# A nanobody against TsaE: side chains at the interface

The target was the tRNA threonylcarbamoyladenosine biosynthesis protein TsaE, from Bacillota: MKKYISKSMEDTKNLGEKLGKLLKKGDIVLLYGDLGSGKTVFAKGIGKGLGIEGEVTSPTFTLVNEHHGREKFYHFDLYRIDDYAELYEIGYEEYFYNEAVCAVEWPERLGPLIPKERLEVLIEKGEEEDLRIITLNAFGKRYEELLKEMD

The starting binder was a nanobody of 122 residues: QVQLQESGGGLVQPGGSLRLSCAASGFTYETVSQSWVRQAPGEGREWVSAIRQSNDATRYADSVKGRFTIARDNVKNTLYLLMDSLKSDDTAVYYCARLVYDKEQRIIRRIWGQGTQVTVSS

Predicted complex (target, then binder):
């Protein structure tokens, strides 16, 4: 577990970029946090760290955005998923367990489909307007080693 | 532009049957899956059934399993929902939906139909 203090959206994006530079195909990042916490800002950072030159925007009105950088990058927003069975419609396993990087907003909607090996990012608002507390939890050896490289 | 239009709804007695149709027109996107979703008055939307384009895999909500059958006709570009043993709980507006891959924008998004009313009442 690693905990970081972010004092601005730029700090949040920079942390996402640091992570993105270390991500490899097959990596799955679950982004937790309330509305407006900075999940999409963090995902934009990941995109930048993967060398994606286009804009990484929230897929709230789409289900999945596909991007191409050093790795193929799938950005999911599951906010509008009511039943995890809907994930079978898209063949979610083709995205999660293939040669791509995945970032998933609102991963609570995965239910029993949550991958056993994953990196969890929790973004919580602090006492001040722009303050964020960002906690990274590793599930699996790959992600434990990834967190050691963040330092 | 892709347009989805449902038909075949109506009033039916408990135990009855209906076949819903969803015609697609103006289609230019790659289809990922096709689905039925329903919304009863004052309720949120409830996913009902889907068929995956790549392998024809079908799934059903527990509430309709064994009673409803999803099917597609690629020649007519039409999706069906065969509803048997209808119950009052099945009363809702039924929407077809299609998950599509927009190659130009590199996104997957859902396209919705306009809905057809199904009323199950004695």
């Amino acid at each position: 577990m690693k905990k970081y203090i972010s004092k601005s959206m730029e700090d949040t994006k920079n942390l996402g970029e640091k992570l993105g530079k270390l991500l490899k195909k097959g990596d799955i990042v679950l982004l937790y946090g309330d509305l407006g916490s900075g999940k999409t800002v963090f995902a934009k950072g990941i995109g930048k760290g993967l060398g994606i030159e286009g804009e990484v925007t929230s897929p709230t009105f789409t289900l999945v955005n596909e991007h191409h950088g050093r790795e193929k990058f799938y950005h999911f927003d599951l906010y509008r998923i009511d039943d995890y069975a809907e994930l079978y419609e898209i063949g979610y396993e083709e995205y999660f367990y293939n040669e791509a990087v995945c970032a998933v907003e609102w991963p609570e909607r995965l239910g029993p489909l949550i991958p056993k090996e994953r990196l969890e990012v929790l973004i919580e608002k602090g006492e001040e307007e722009d303050l964020r507390i960002i906690t990274l939890n590793a599930f699996g050896k790959r992600y434990e080693e990834l967190l050691k490289e963040m330092d | 532009q892709v347009q989805l239009q449902e038909s075949g709804g109506g009033l039916v007695q408990p135990g009855g049957s209906l076949r819903l149709s969803c015609a697609a027109s103006g289609f230019t996107y790659e289809t990922v899956s096709q689905s039925w979703v329903r919304q009863a008055p004052g309720e949120g939307r409830e996913w009902v059934s889907a068929i995956r384009q790549s392998n024809d895999a079908t799934r059903y909500a527990d509430s309709v399993k064994g009673r409803f059958t999803i099917a597609r006709d690629n020649v007519k570009n039409t999706l069906y929902l065969l509803m048997d043993s209808l119950k009052s709980d099945d009363t809702a507006v039924y929407y077809c939906a299609r998950l599509v891959y927009d190659k130009e924008q590199r996104i997957i998004r859902r396209i919705w139909g306009q809905g057809t009313q199904v009323t199950v009442s004695s």

The site combined a target strand, Leu63 to His68, with an acidic helical stretch containing Glu86, Tyr88, Glu89 and Ile90. The binder's CDR3 paired with the strand through backbone hydrogen bonds, while CDR1, CDR2 and framework Trp47 faced the helical stretch. Numbering is sequential along each chain and follows no antibody scheme.

Every structure here, and every gain, loss or lack of change, was estimated by computation rather than measured. Each variant was built on, and compared with, the best design so far, called the reference.

## CDR2 and the target's Tyr88

The first variant combined R59L and R109I. Binder Arg59 had rested against target Tyr88, and Arg109 in CDR3 had grazed target Thr62. Predicted affinity rose, and this became the reference. Leu59 kept the Tyr88 contact, while Ile109 lightly brushed target Phe61 and Thr62. Such small contact changes did not explain the gain or show which swap supplied it.

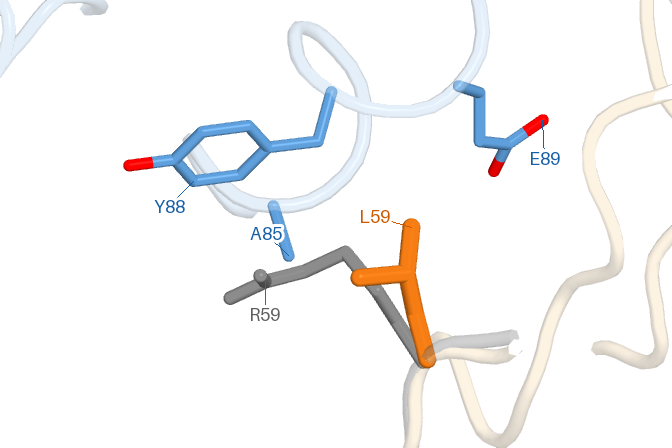
R59L beside target Ala85, Tyr88 and Glu89, with the old side chain in gray, the new one in orange and target residues in blue. Dashes in these pictures mark polar contacts in a single prediction; only those that persist from model to model count as bonds in the text.

L59I and I109V altered the same two positions, where leucine lay on target Tyr88 and isoleucine skimmed Phe61 and Thr62. The predicted effect was about neutral, so the reference stood. Ile59 still met Tyr88, and Val109 settled against Thr62. Elsewhere, binder Arg52 gained a salt bridge to target Glu94, a reminder that added contacts need not improve a design.

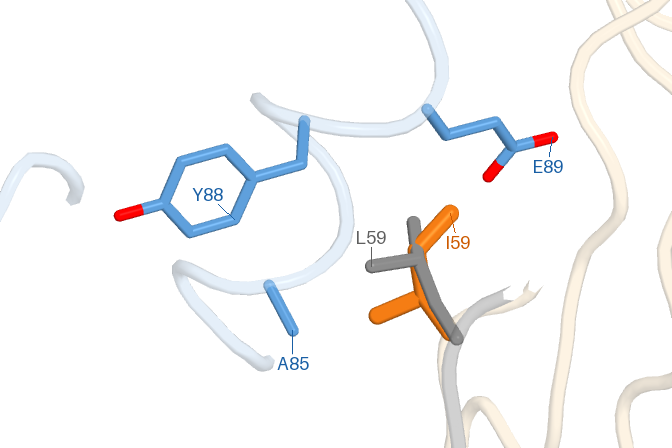
L59I beside target Ala85, Tyr88 and Glu89.

Next came L59Y with R106K. Binder Leu59 had touched target Tyr88; Arg106 had lain against target Glu66 and His68, hydrogen bonding to the Glu66 backbone and to His68. Predicted affinity hardly moved, and neither swap was kept. Tyr59 stayed on Tyr88, and Lys106 retained Glu66 but lost His68. Position 59 seemed tolerant of varied shapes, and lysine may have sufficed at 106 because it kept a positive charge near the glutamate.

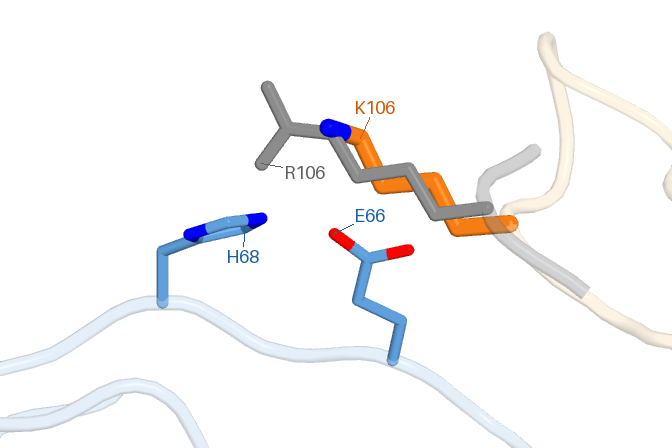
R106K beside target Glu66 and His68.

## CDR3 near the target's Glu66 and Leu63

S35N was paired with Y101R. Binder Ser35, in CDR1, had been just within reach of target Glu89, and Tyr101 had hydrogen bonded to target Glu66. The variant was far inferior by the score and was dropped. It could not be placed reliably on the target, so its contacts were unknown. Offering an arginine to a nearby glutamate was evidently not enough in this combination.

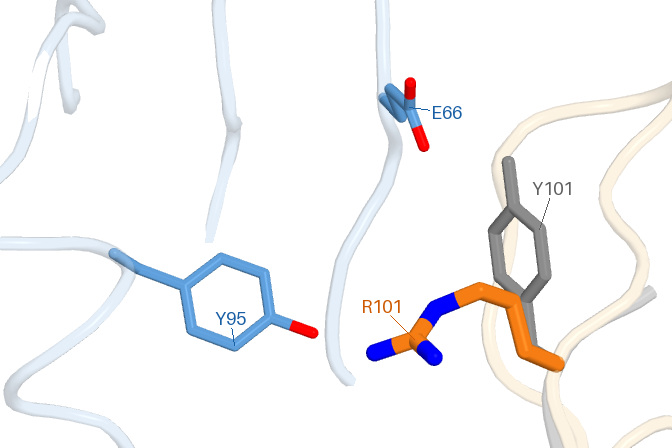
Y101R, with the variant laid onto the earlier design's pose, near target Glu66 and Tyr95.

R106G and I107V shortened two neighbouring binder side chains. Arg106 had engaged target Glu66 and His68, and Ile107 had sat against target Thr62 and Asn65. Predicted affinity fell sharply, leaving the reference in place. No dependable binding geometry emerged. Glycine removes the side chain and frees the backbone, which may have loosened the segment that paired with the target strand.

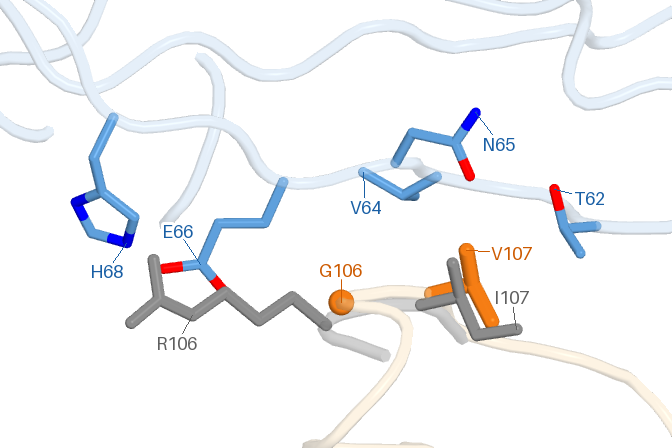
R106G and I107V with target Thr62, Val64, Asn65, Glu66 and His68.

L59R restored the starting residue opposite target Tyr88, while L99I replaced a CDR3 leucine that touched target Glu89 and Ile90. The predicted effect was strongly positive, and both swaps entered the reference. Arg59 lay on Tyr88, and Ile99 met target Leu63 and Glu89. Binder Ile108 also reached Leu63 and Trp47 reached target Asp83, although Arg110 lost its salt bridge to Glu89. Better packing around Leu63 was a plausible cause, as was added positive charge near an acidic surface; the variant did not separate them.

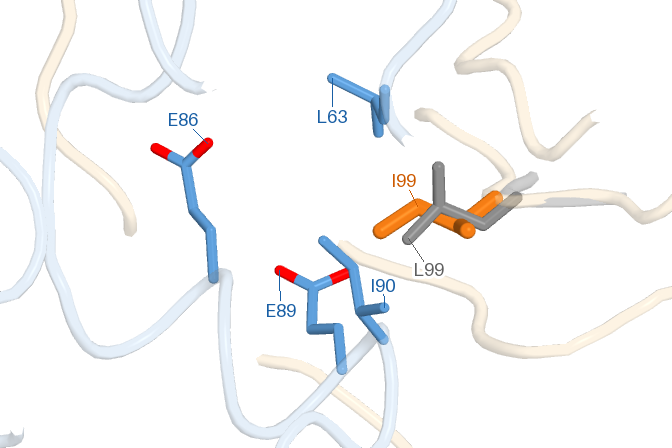
L99I among target Leu63, Glu86, Glu89 and Ile90.

## The strand pairing and its surroundings

S35T came with I107L. In the reference, binder Ser35 now hydrogen bonded to target Glu89, and Ile107 touched target Pro59, Thr62 and Asn65. Predicted affinity was lower, so the pair was set aside. Thr35 kept the hydrogen bond and pressed against Glu89, while Leu107 lost Pro59. The extra methyl at 35 may have crowded the glutamate, or leucine, which lacks beta branching, may have suited the strand less well.

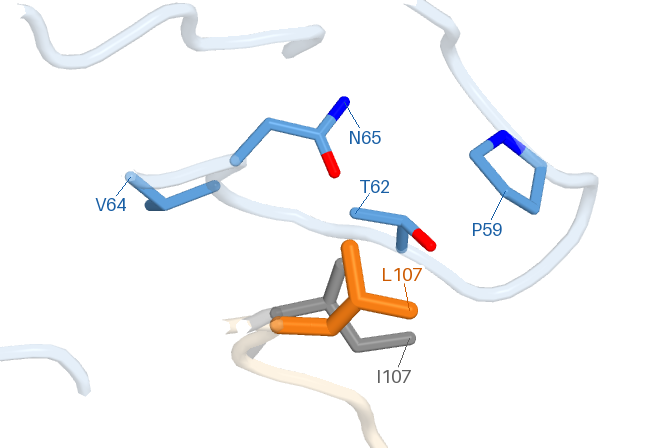
I107L beside target Pro59, Thr62, Val64 and Asn65.

R106Q and I108S changed the two binder residues whose backbones bonded to the target strand. Arg106 had lain along target Glu66 and His68, and Ile108 against Leu63, Val64 and Tyr95. The predicted effect was strongly negative, and the variant was discarded. Its modelled placement was too uncertain to interpret. Serine would cover that hydrophobic patch poorly, and glutamine would remove a charge beside Glu66.

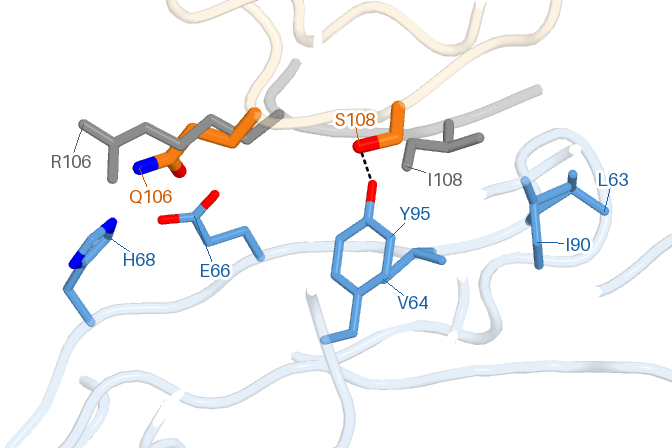
I108S and R106Q with target Leu63, Val64, Glu66, His68, Ile90 and Tyr95.

I107N and I108D put polar groups where one isoleucine had met target Pro59, Thr62 and Asn65, and the other Leu63, Val64 and Tyr95. Predicted affinity was much lower, and the reference held. Asn107 retained Thr62 and Asn65. Asp108 kept the backbone pairing and hydrogen bonded to Tyr95, but the hydrophobic packing was gone. That bond probably could not repay the cost of stripping water from a carboxylate in a nonpolar patch.

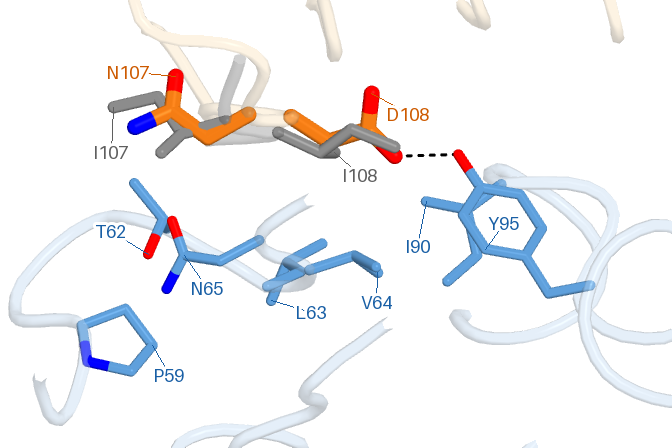
I108D and I107N with target Pro59, Thr62, Leu63, Val64, Asn65 and Tyr95.

Another variant joined I108L to R110Y. Binder Ile108 had covered the same hydrophobic patch, and Arg110 had formed a salt bridge with target Glu86. By the score it was far inferior, and it went no further. Leu108 exchanged target Leu63 for Ile90. Tyr110 touched Leu63 and hydrogen bonded to Glu86, while binder Ser35 lost its bond to target Glu89. A neutral hydroxyl may have been a poor substitute for the charge pair.

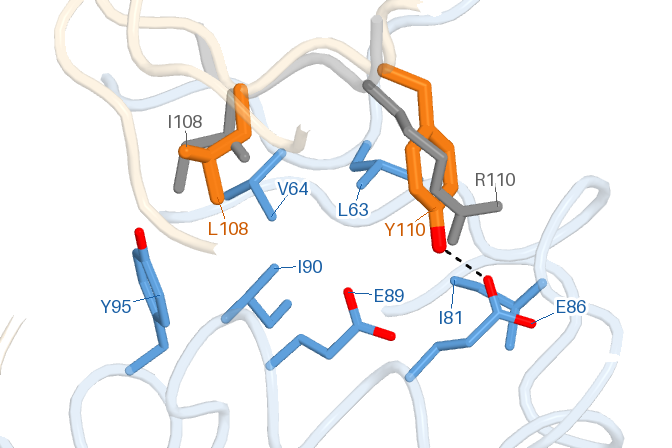
I108L and R110Y with target Leu63, Val64, Glu86, Glu89, Ile90 and Tyr95.

## Polar contacts with the target's glutamates

Y101V and R110Q replaced the binder's hydrogen bond donor to target Glu66 and its salt bridge partner for Glu86. Predicted affinity fell steeply, and both swaps were rejected. The model gave no trustworthy arrangement of the complex. Valine's side chain cannot hydrogen bond and glutamine carries no charge, so either loss could have mattered.

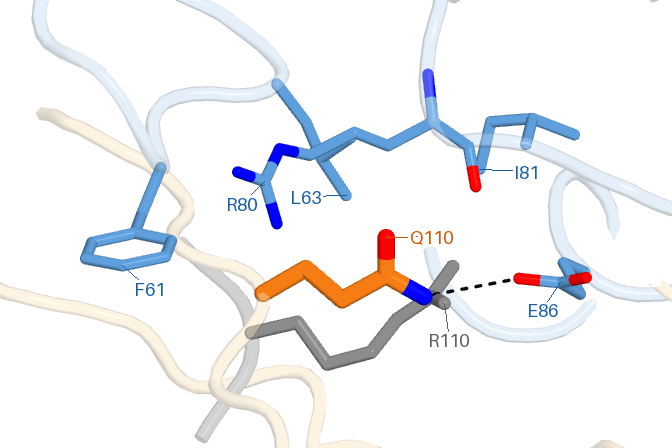
R110Q near target Phe61, Leu63, Arg80, Ile81 and Glu86.

S35R was tried with R52T. Binder Ser35 had bonded to target Glu89, while Arg52 had touched Glu89 and formed a salt bridge with Glu94. This variant was far inferior by the score and was not retained. Its position on the target remained unresolved. Arginine may have been too large for the serine's space, and threonine could not have replaced the salt bridge.

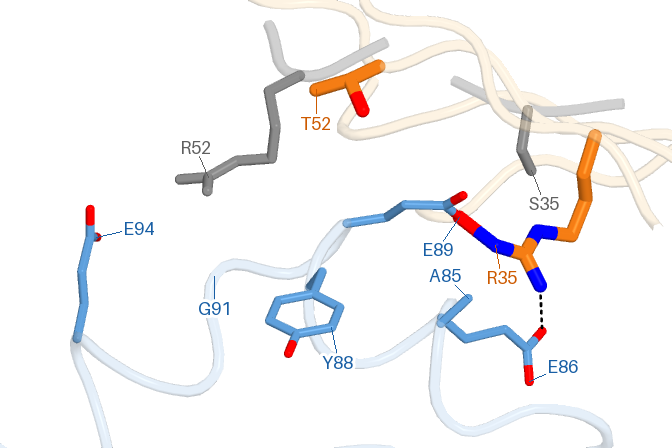
S35R and R52T near target Glu86, Tyr88, Glu89 and Glu94.

## The CDR3 strand and CDR1

R106G and I107V then recurred on the current reference, where Arg106 touched target Glu66 and His68, and Ile107 touched Pro59, Thr62 and Asn65. The predicted effect was negative, though less severe than before, and the reference stayed. Gly106 kept only the backbone bond to Glu66, and Val107 lost Pro59. The intervening swaps at 59 and 99 may have helped the interface withstand the lost packing.

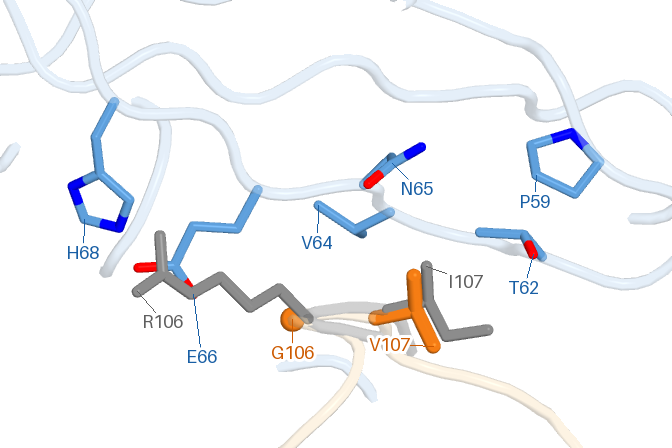
R106G and I107V with target Pro59, Thr62, Asn65, Glu66 and His68.

V32I accompanied I107T. Binder Val32 had made only glancing contact with target Glu89 and Ile90, and Ile107 had rested on Pro59, Thr62 and Asn65. The variant was superior by the score and became the reference. Ile32 remained a marginal contact, and Thr107 kept Thr62 and Asn65 without Pro59, so touching that proline appeared dispensable. Threonine may have suited its polar neighbours while preserving beta branching, but the contacts did not settle which swap helped.

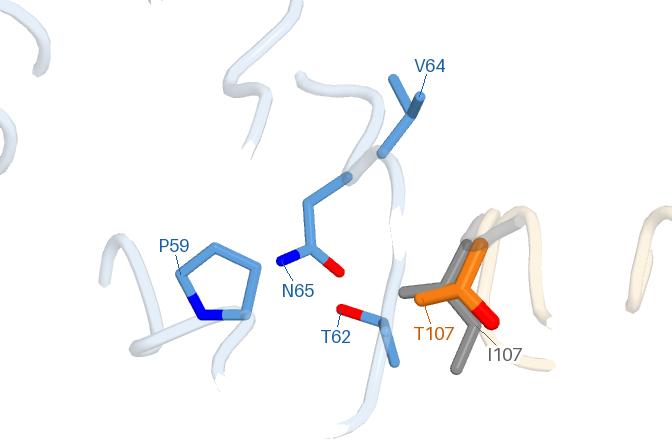
I107T beside target Pro59, Thr62, Val64 and Asn65.

S35A and R106Y followed. Binder Ser35 had donated a hydrogen bond to target Glu89, and Arg106 had touched target His68 while pairing with the Glu66 backbone. Predicted affinity was far lower, and neither swap was carried forward. Ala35 scarcely reached Glu89. Tyr106 kept the backbone bond but lay on Glu66 instead of His68. The missing hydroxyl at 35, the missing charge at 106, or both were the likely causes.

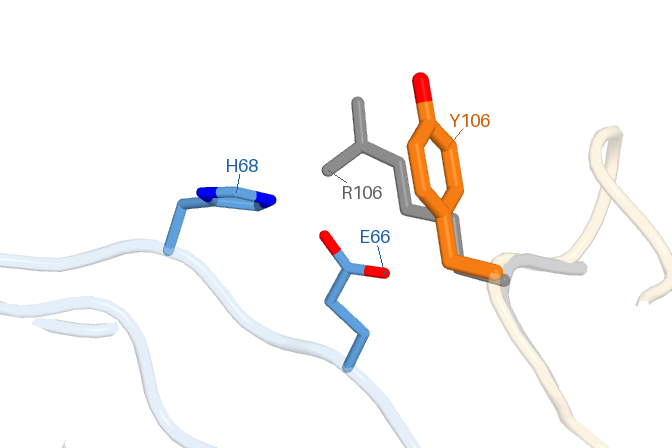
R106Y beside target Glu66 and His68.

T107V and I108L changed a threonine on target Thr62 and Asn65 and an isoleucine on Leu63, Val64 and Tyr95. Predicted affinity was essentially unchanged, and the reference remained. Val107 kept the same partners, suggesting that the hydroxyl was not essential. Leu108 preserved the backbone pairing and touched target Val64 and Ile90. Its tolerance here pointed toward R110Y in the earlier I108L pair, although the backgrounds differed.

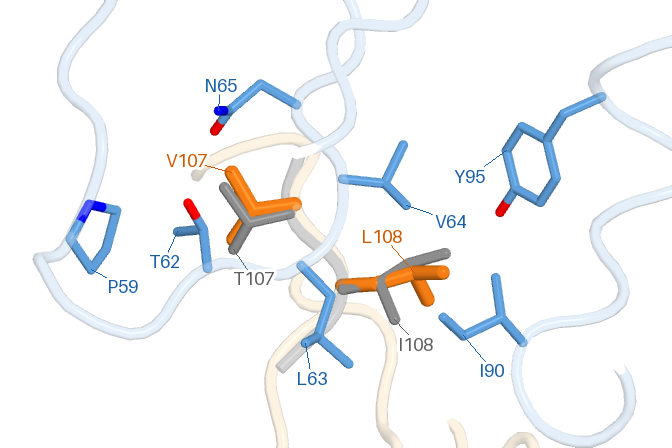
I108L and T107V with target Thr62, Leu63, Val64, Asn65, Ile90 and Tyr95.

## The whole interface

The best design carried V32I, L99I, I107T and R109I relative to the start: QVQLQESGGGLVQPGGSLRLSCAASGFTYETISQSWVRQAPGEGREWVSAIRQSNDATRYADSVKGRFTIARDNVKNTLYLLMDSLKSDDTAVYYCARIVYDKEQRTIIRIWGQGTQVTVSS

Its predicted affinity was far higher than the start's, and its interface was modelled with confidence.

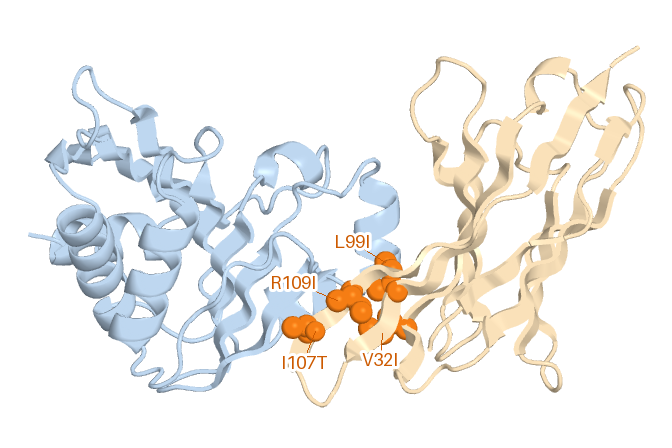
The final complex, with the target in pale blue, the binder in pale orange and side chains that differ from the start as orange spheres.

Because swaps came in pairs, preferences at single positions remained inferences. Along the target strand, the predictions favored backbone pairing through binder positions 106 and 108, with arginine or lysine at 106, a beta-branched residue at 107, and isoleucine or leucine at 108. The best design also placed Ile99 against target Leu63, Glu89 and Ile90, and bonded Tyr101 to target Glu66.

On the acidic helical stretch, the predictions favored binder Arg110 opposite target Glu86 and a small hydrogen bond donor, Ser35, which joined Ser33 and Trp47 around target Glu89. Binder position 59 accepted varied side chains, and 109 took isoleucine or valine. The predictions disfavored variants that made 108 polar, replaced Ser35 or Tyr101, or removed the positive charge at 52, 106 or 110.